# Substitutions in a nanobody designed against a Haloarcula AbrB/MazE/SpoVT protein

The target is an AbrB/MazE/SpoVT family DNA-binding domain-containing protein from Haloarcula.

Target sequence: MPADSHTMEVRSGQEVTIRPIKPVGEDAVRVDIEADGVWRLDITREGEIADVVTTRDADGTLADRELPEWIDEVTAKFAQF

Starting nanobody, numbered sequentially rather than by an antibody scheme: QVQLQESGGGLVQAGGSLRLSCAKSGRGFSTYVMGWFRQAPGKEREFVAAISLSSGSTNYADSVKGRFTILRDKGMNTAYLQMNSLEPEDTAVYYCAAKYGYRVTGGLYRFWGQGTQVTVSS

This is the structural model for those sequences.
């Protein structure tokens, strides 16, 4: 099943692209979160970050980047109601 | 990986105070929420307090508001739980926990310490 990328706008006004990569274990999915950098995360169905796999700058180079302040807006899309 | 180590537990008389510490080691990454949970014998583990290491936002269980204060250090690798006005009902093993992100309400904590015993005597 190819999972399509999804684009959303976060509170800073940035457009963020979410690219699913693969399931991880029983409860998480590995995704790339693309904006002014790229965060590869494993996110659970409850909307929690199970792992921060890699962090990269916009040109794809590994970089020491903390999670952006808007990350909870993105991960909430994974939470069940 | 991230490792958590609690310290500061012990025996204290009712009305007394203790400060617990939890040191995070491992990754230099600092976008974590650190929390304290406790488990008394025969009871389920319960949430006590949480703090975002990045933002400093906090959350407390109702049973400890006004008595306990969660704090972080400037290095963003240690959280403290200042416990004042201790009561026998606060007797429990206290666990430090951590998760990625900013949200101090709810959620599942991924990393756990081994726990430290706090005993409050009458």
């Amino acid at each position: 099943m190819p999972a399509d990328s999804h684009t959303m706008e976060v509170r800073s006004g940035q457009e963020v692209t979410i690219r699913p990569i693969k399931p991880v274990g029983e409860d998480a999915v590995r995704v790339d979160i693309e904006a002014d950098g790229v965060w590869r995360l494993d996110i659970t169905r409850e909307g929690e970050i199970a792992d921060v796999v890699t962090t990269r700058d916009a040109d794809g180079t590994l970089a020491d980047r903390e999670l952006p302040e808007w990350i909870d807006e993105v991960t909430a899309k994974f939470a069940q109601f | 990986q991230v490792q958590l180590q609690e310290s500061g537990g012990g025996l204290v008389q009712a009305g007394g105070s203790l400060r617990l510490s939890c040191a995070k080691s491992g990754r230099g990454f600092s976008t974590y929420v650190m929390g304290w949970f406790r488990q008394a014998p025969g009871k389920e583990r319960e949430f006590v307090a949480a703090i975002s290491l990045s933002s400093g936002s906090t959350n407390y269980a109702d049973s400890v508001k006004g008595r306990f204060t969660i704090l972080r250090d400037k290095g963003m690798n240690t959280a403290y739980l200042q416990m004042n006005s201790l009561e026998p009902e606060d007797t429990a093993v206290y666990y430090c926990a951590a998760k990625y992100g900013y949200r101090v309400t709810g959620g599942l904590y991924r990393f756990w310490g081994q726990g430290t015993q706090v005993t409050v005597s009458s």

All structures and changes in binding described here are computed predictions, not measurements.

## Trial 1

T to K at position 31, in CDR1, is strongly disfavored by the calculation. In the starting design, binder T31 hydrogen-bonds to target E66 and to the backbone of L67, against which it also rests. The lysine variant cannot be placed reliably, perhaps because its long side chain does not fit this close approach.

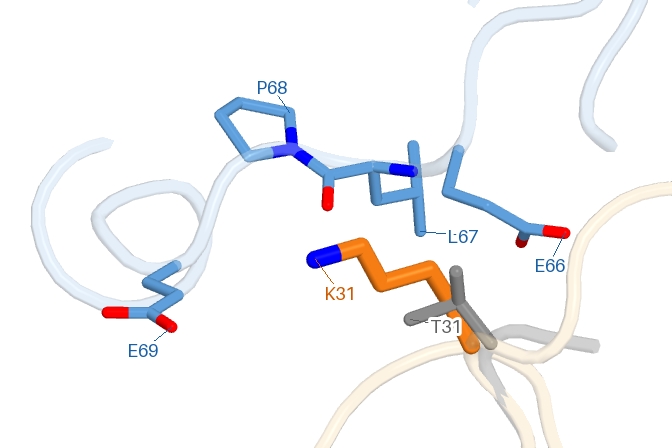
T to K at position 31, overlaid on the earlier pose, with the old side chain gray, the new one orange and target E66, L67, P68 and E69 blue. These views use one predicted model apiece and draw its polar contacts as dashes; a bond that most other predictions lack is treated as absent in the text.

## Trial 2

Three substitutions, G to L at position 28 and S to H at position 30 in CDR1, and Y to F at position 100 in CDR3, are together favored by the calculation and form the new incumbent. Binder L28 makes no lasting target contact. H30 keeps serine's hydrogen bonds to target E66 and adds packing against it. F100 covers target I49, A50, D51 and V52 as tyrosine did, so the hydroxyl appears dispensable. This trial alone cannot apportion the gain.

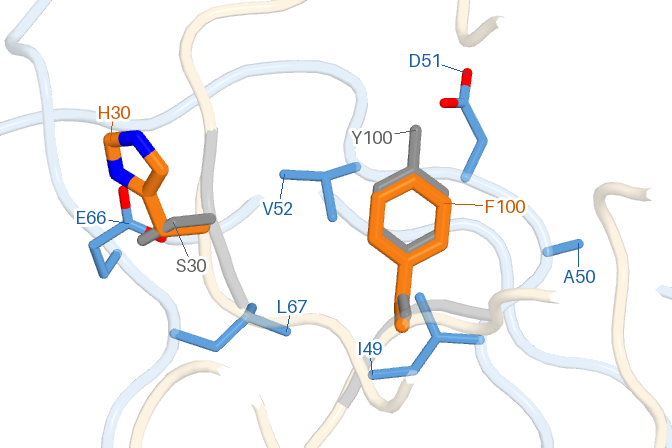
Y to F at position 100 and S to H at position 30, with target I49 to V52, E66 and L67.

## Trial 3

The calculation disfavors Y to W at position 102, in CDR3. Binder Y102 hydrogen-bonds to the target L67 backbone and lies against L67, P68, E69 and I71. Tryptophan adds a bond to the P68 backbone but loses the packing against L67 and I71, suggesting that these nonpolar contacts matter more.

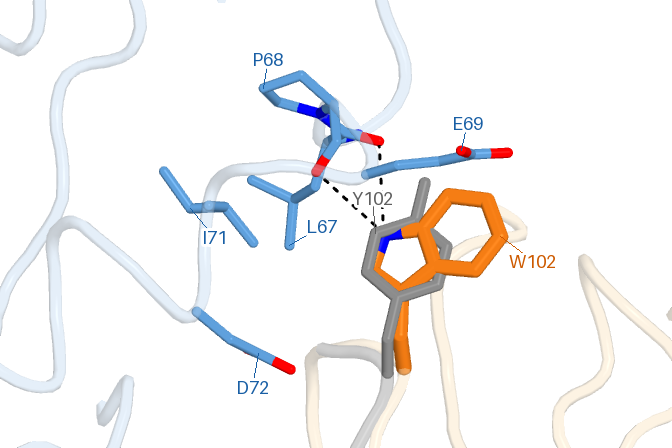
Y to W at position 102, with target L67, P68, E69, I71 and D72.

## Trial 4

R to K at position 27, in CDR1, is disfavored. Both residues form a salt bridge with target D51 and a hydrogen bond to the V52 backbone, so the contacts do not explain the difference.

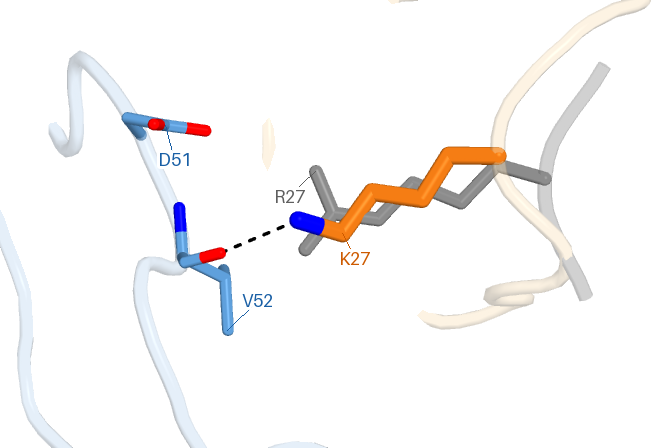
R to K at position 27, with target D51 and V52.

## Trial 5

H to S at position 30, which restores the starting residue, is disfavored by the calculation. The hydrogen bonds to target E66 remain, but the packing against it disappears. This reversal isolates binder H30 as a contributor to the incumbent, probably through the extra surface of its ring.

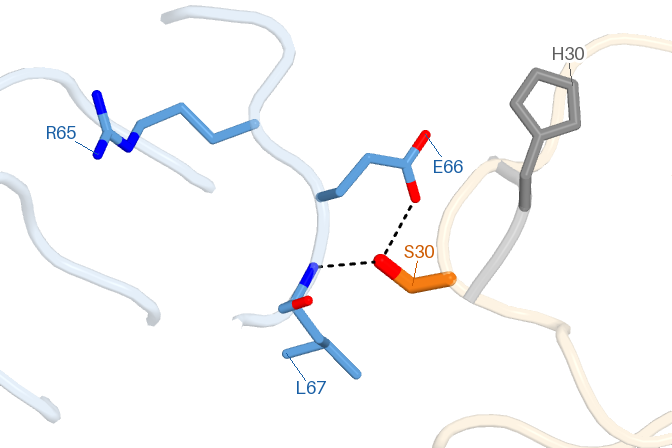
H to S at position 30, with target R65, E66 and L67.

## Trial 6

The calculation is about neutral on T to A at position 31, and the incumbent stays. Alanine gives up threonine's contacts with target E66 and L67, and the binder shifts. Binder H30 now meets target V52 and L67, and binder Y32 also meets L67. Meanwhile, binder R27 loses target D51 and V52, and binder F29 loses V52. The gains may offset the losses.

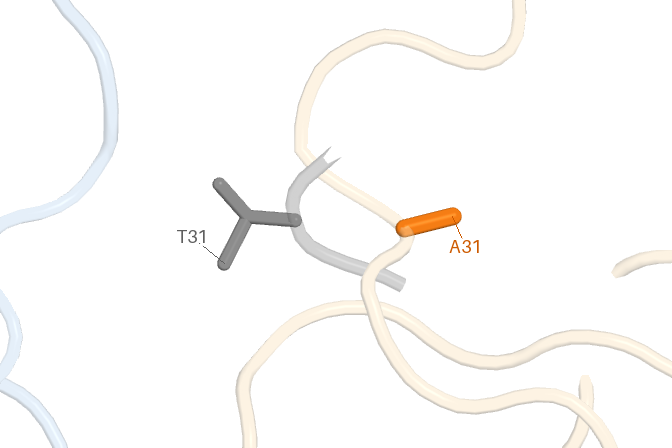
T to A at position 31, with the old binder overlaid on the new pose and no target residue near enough to draw.

## Trial 7

T to H at position 31 is strongly disfavored. Threonine's fit against target E66 and L67 gives way to an uncertain binding mode. Since alanine is tolerated and both lysine and histidine are not, excess bulk is a likelier cause than lost hydrogen bonds.

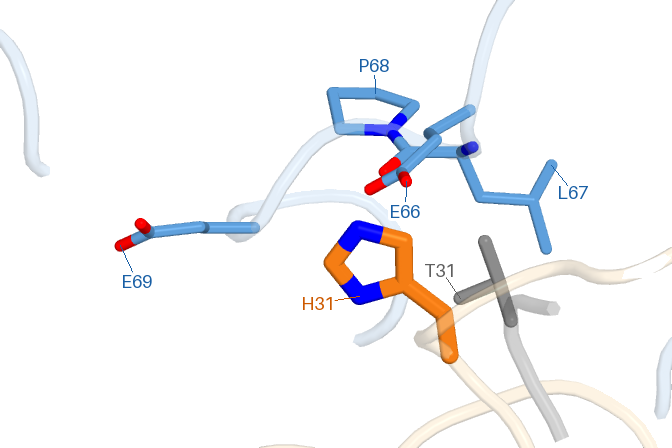
T to H at position 31, with target E66 to E69.

## Trial 8

The calculation strongly disfavors a CDR3 combination of F to G at position 100, Y to W at position 102 and G to T at position 107. No dependable pose emerges. Glycine removes the ring that covers target I49 to V52, tryptophan is already disfavored alone, and threonine enlarges a residue that only grazes target E48. Their separate shares are unresolved.

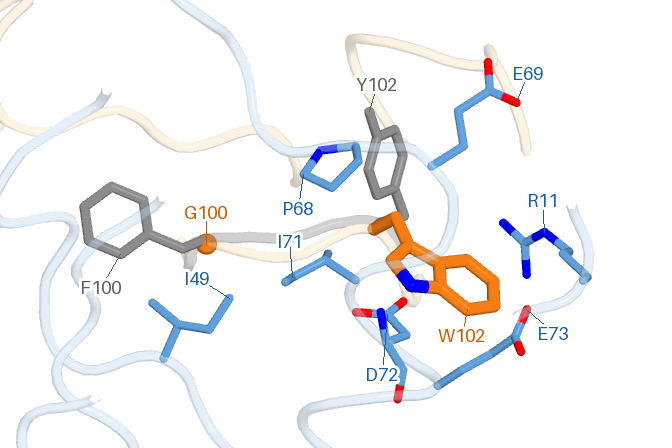
Y to W at position 102 and F to G at position 100, overlaid on the earlier pose, with target residues including I49, P68, E69 and I71.

## Trial 9

F to L at position 100 is disfavored by the calculation. Leucine still reaches target I49, D51 and V52 but loses A50. A flat aromatic ring seems to span this stretch better than a smaller aliphatic group.

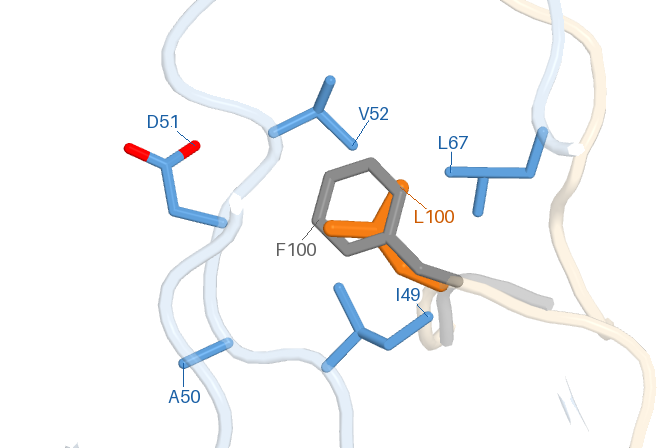
F to L at position 100, with target I49 to V52 and L67.

## Trial 10

G to Q at position 101, in CDR3, is heavily disfavored. Binder G101, between F100 and Y102, only brushes target L67, yet the variant has no reliable pose. There may be no room for a side chain, or the loop may need glycine's backbone freedom to position both rings.

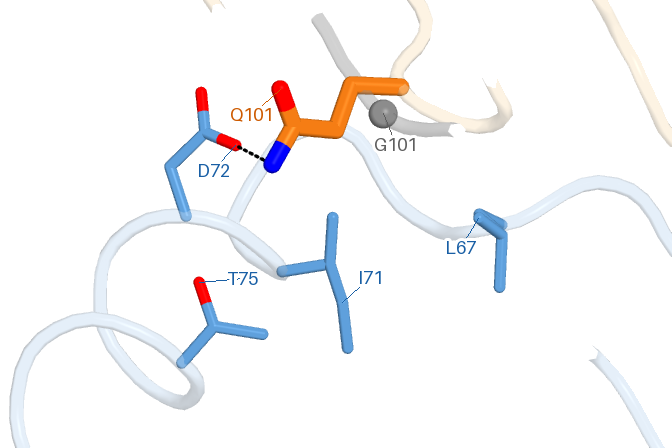
G to Q at position 101, with target L67, I71, D72 and T75.

## Trial 11

The calculation strongly disfavors F to V at position 100, and the complex can no longer be modelled with confidence. Short, β-branched valine probably covers even less of target I49 to V52 than leucine does, consistent with its larger penalty.

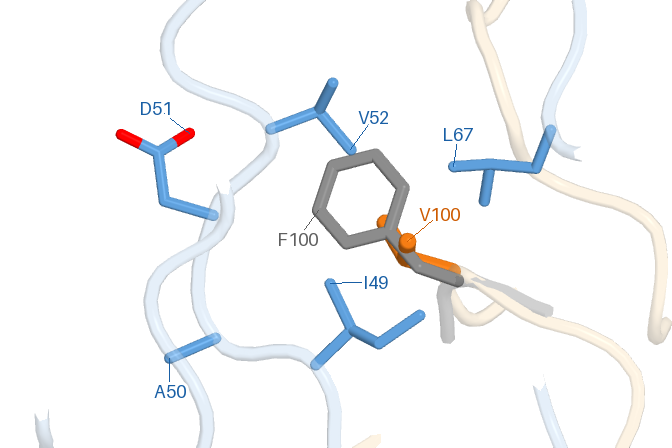
F to V at position 100, with target I49 to V52 and L67.

## Trial 12

G to S at position 107, in CDR3, is favored by the calculation and joins the incumbent. Where glycine scarcely reaches target E48, serine hydrogen-bonds to it through both backbone and side chain.

The pose also shifts. Binder H30 gains packing against target V52 and L67, and binder Y32 gains a hydrogen bond to target E66. Binder R27 gives up its bonds to target D51 and V52, and binder F29 leaves V52. The new hold on E48 plausibly drives the gain, although the rearrangement may contribute.

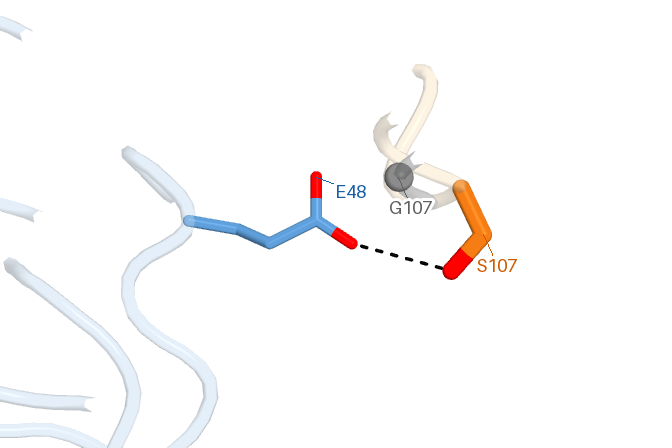
G to S at position 107, with target E48.

## Trial 13

Y to N at position 102 is strongly disfavored. Tyrosine's contacts with target L67, P68, E69 and I71 are replaced by a hydrogen bond from the binder backbone to target D72. Binder F29 gains packing against target E66, and binder K99 a salt bridge with target E48, but these apparently cannot make up for the ring.

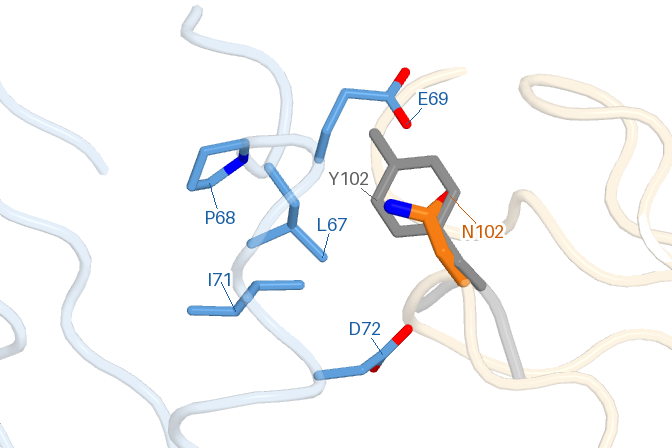
Y to N at position 102, with target L67, P68, E69, I71 and D72.

## Trial 14

The calculation favors R to N at position 103, in CDR3, and the substitution is carried forward. Arginine hydrogen-bonds to the target G47 backbone and rests against D72, whereas asparagine makes no persistent target contact. The contacts do not account for the gain, though avoiding the cost of immobilizing a long, charged side chain is one possibility.

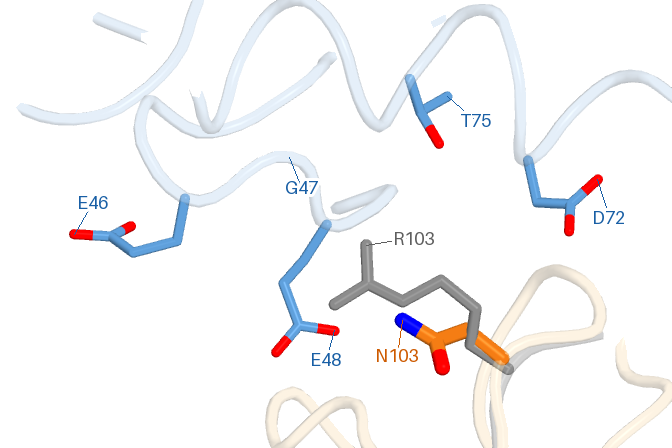
R to N at position 103, with target E46, G47, E48, D72 and T75.

## Trial 15

S to T at position 54, in CDR2, is neither favored nor disfavored, and the incumbent keeps serine. Neither residue engages the target steadily, so the added methyl group presumably has little to act on.

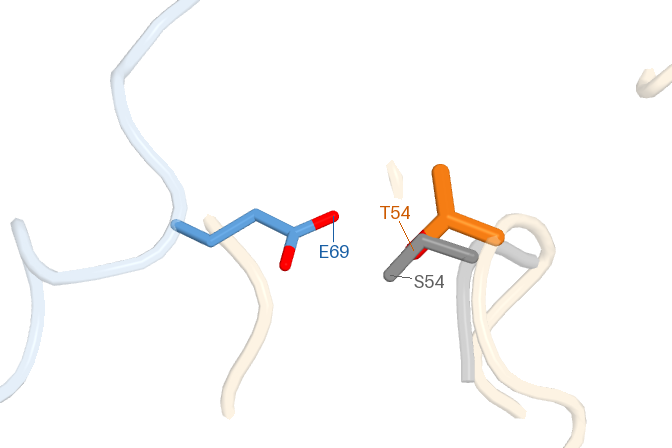
S to T at position 54, with target E69.

## Trial 16

G to D at position 101 is strongly disfavored by the calculation. Glycine now lies just within reach of target I49 and L67, and aspartate leaves the pose undetermined. Repulsion from the acidic target may contribute, but the similar result with neutral glutamine points to crowding or backbone geometry.

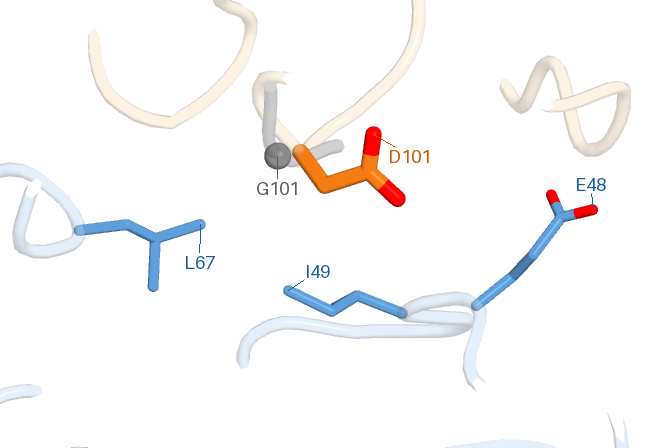
G to D at position 101, with target E48, I49 and L67.

## Trial 17

The calculation disfavors Y to S at position 32, in CDR1. In the incumbent, binder Y32 lies against target E66 and L67 and hydrogen-bonds to E66 and the L67 backbone. Serine keeps none of these contacts, probably because it is too short to bring its hydroxyl to the target.

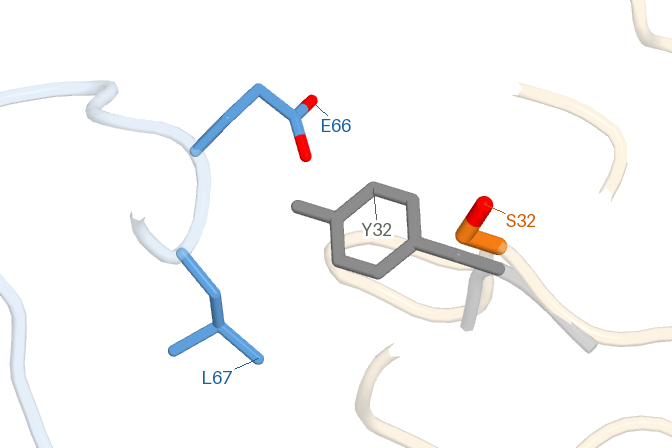
Y to S at position 32, with target E66 and L67.

## Trial 18

Made together in CDR3, Y to K at position 102, L to F at position 108 and R to W at position 110 are strongly disfavored, and yield no trustworthy pose. Lysine removes the ring that meets target L67, P68, E69 and I71. Phenylalanine may crowd the site where binder L108 rests against target E48 and A50 and bonds to E48 through its backbone. Binder R110 only skims A50. No single substitution can be assigned the loss.

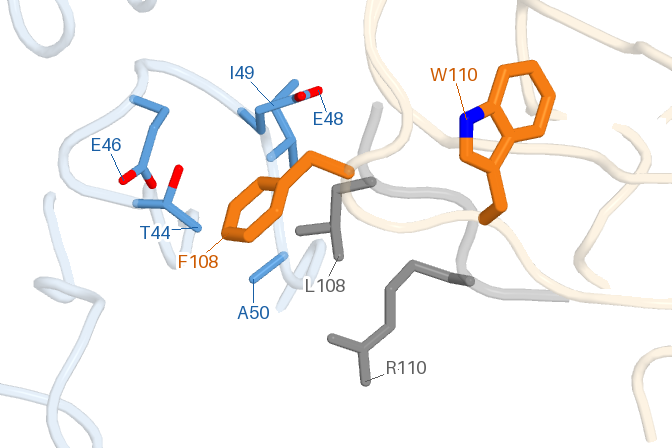
L to F at position 108 and R to W at position 110, overlaid on the earlier pose, with target T44, E46, E48, I49 and A50.

## Trial 19

R to E at position 110 is heavily disfavored by the calculation. Although binder R110 has only marginal contact with target A50, the variant cannot be positioned confidently. Reversing a charge near a segment bearing target E48 and D51 may turn longer-range attraction into repulsion.

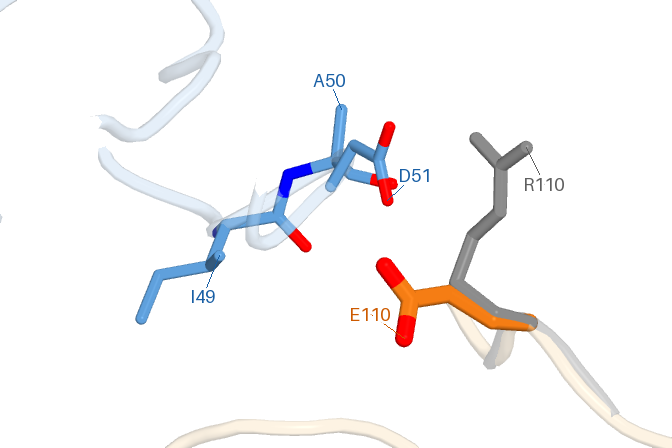
R to E at position 110, overlaid on the earlier pose, with target I49, A50 and D51.

## Final design and what the predictions favor

The best design is the incumbent from trial 14, whose predicted binding is far better than that of the starting nanobody and whose interface is modelled with confidence. It carries G to L at position 28, S to H at position 30, Y to F at position 100, R to N at position 103 and G to S at position 107.

Final sequence: QVQLQESGGGLVQAGGSLRLSCAKSGRLFHTYVMGWFRQAPGKEREFVAAISLSSGSTNYADSVKGRFTILRDKGMNTAYLQMNSLEPEDTAVYYCAAKFGYNVTGSLYRFWGQGTQVTVSS

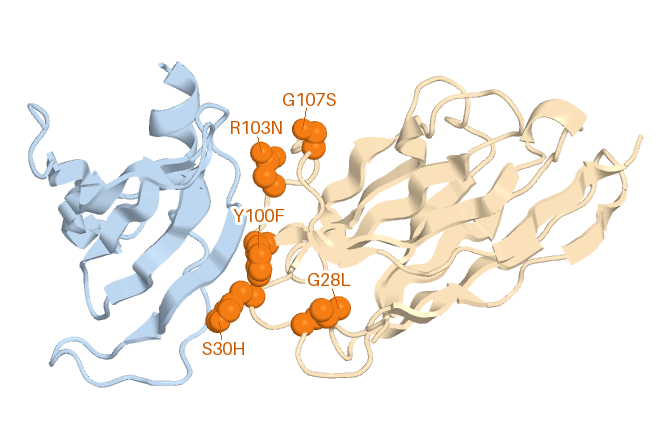
The final complex, with the target pale blue, the binder pale orange and side chains that differ from the start as orange spheres.

The predictions favor a binder that lays rings across two target segments, I49 to V52 and E66 to I71, and hydrogen-bonds to nearby glutamates and backbone. Binder position 100 prefers an aromatic side chain over the first segment. Tyrosines at positions 32 and 102 combine packing with hydrogen bonds on the second, while histidine at position 30 touches both. A small polar serine at position 107 and the backbone of binder L108 hold target E48, with the leucine side chain against E48 and A50. Position 103 does better with asparagine than with arginine.

The predictions argue against bulky residues at binder position 31, smaller nonaromatic residues at positions 30, 32, 100 and 102, and tryptophan at position 102. They also disfavor replacing G101 or making position 110 acidic, even though neither position has much direct contact with the target.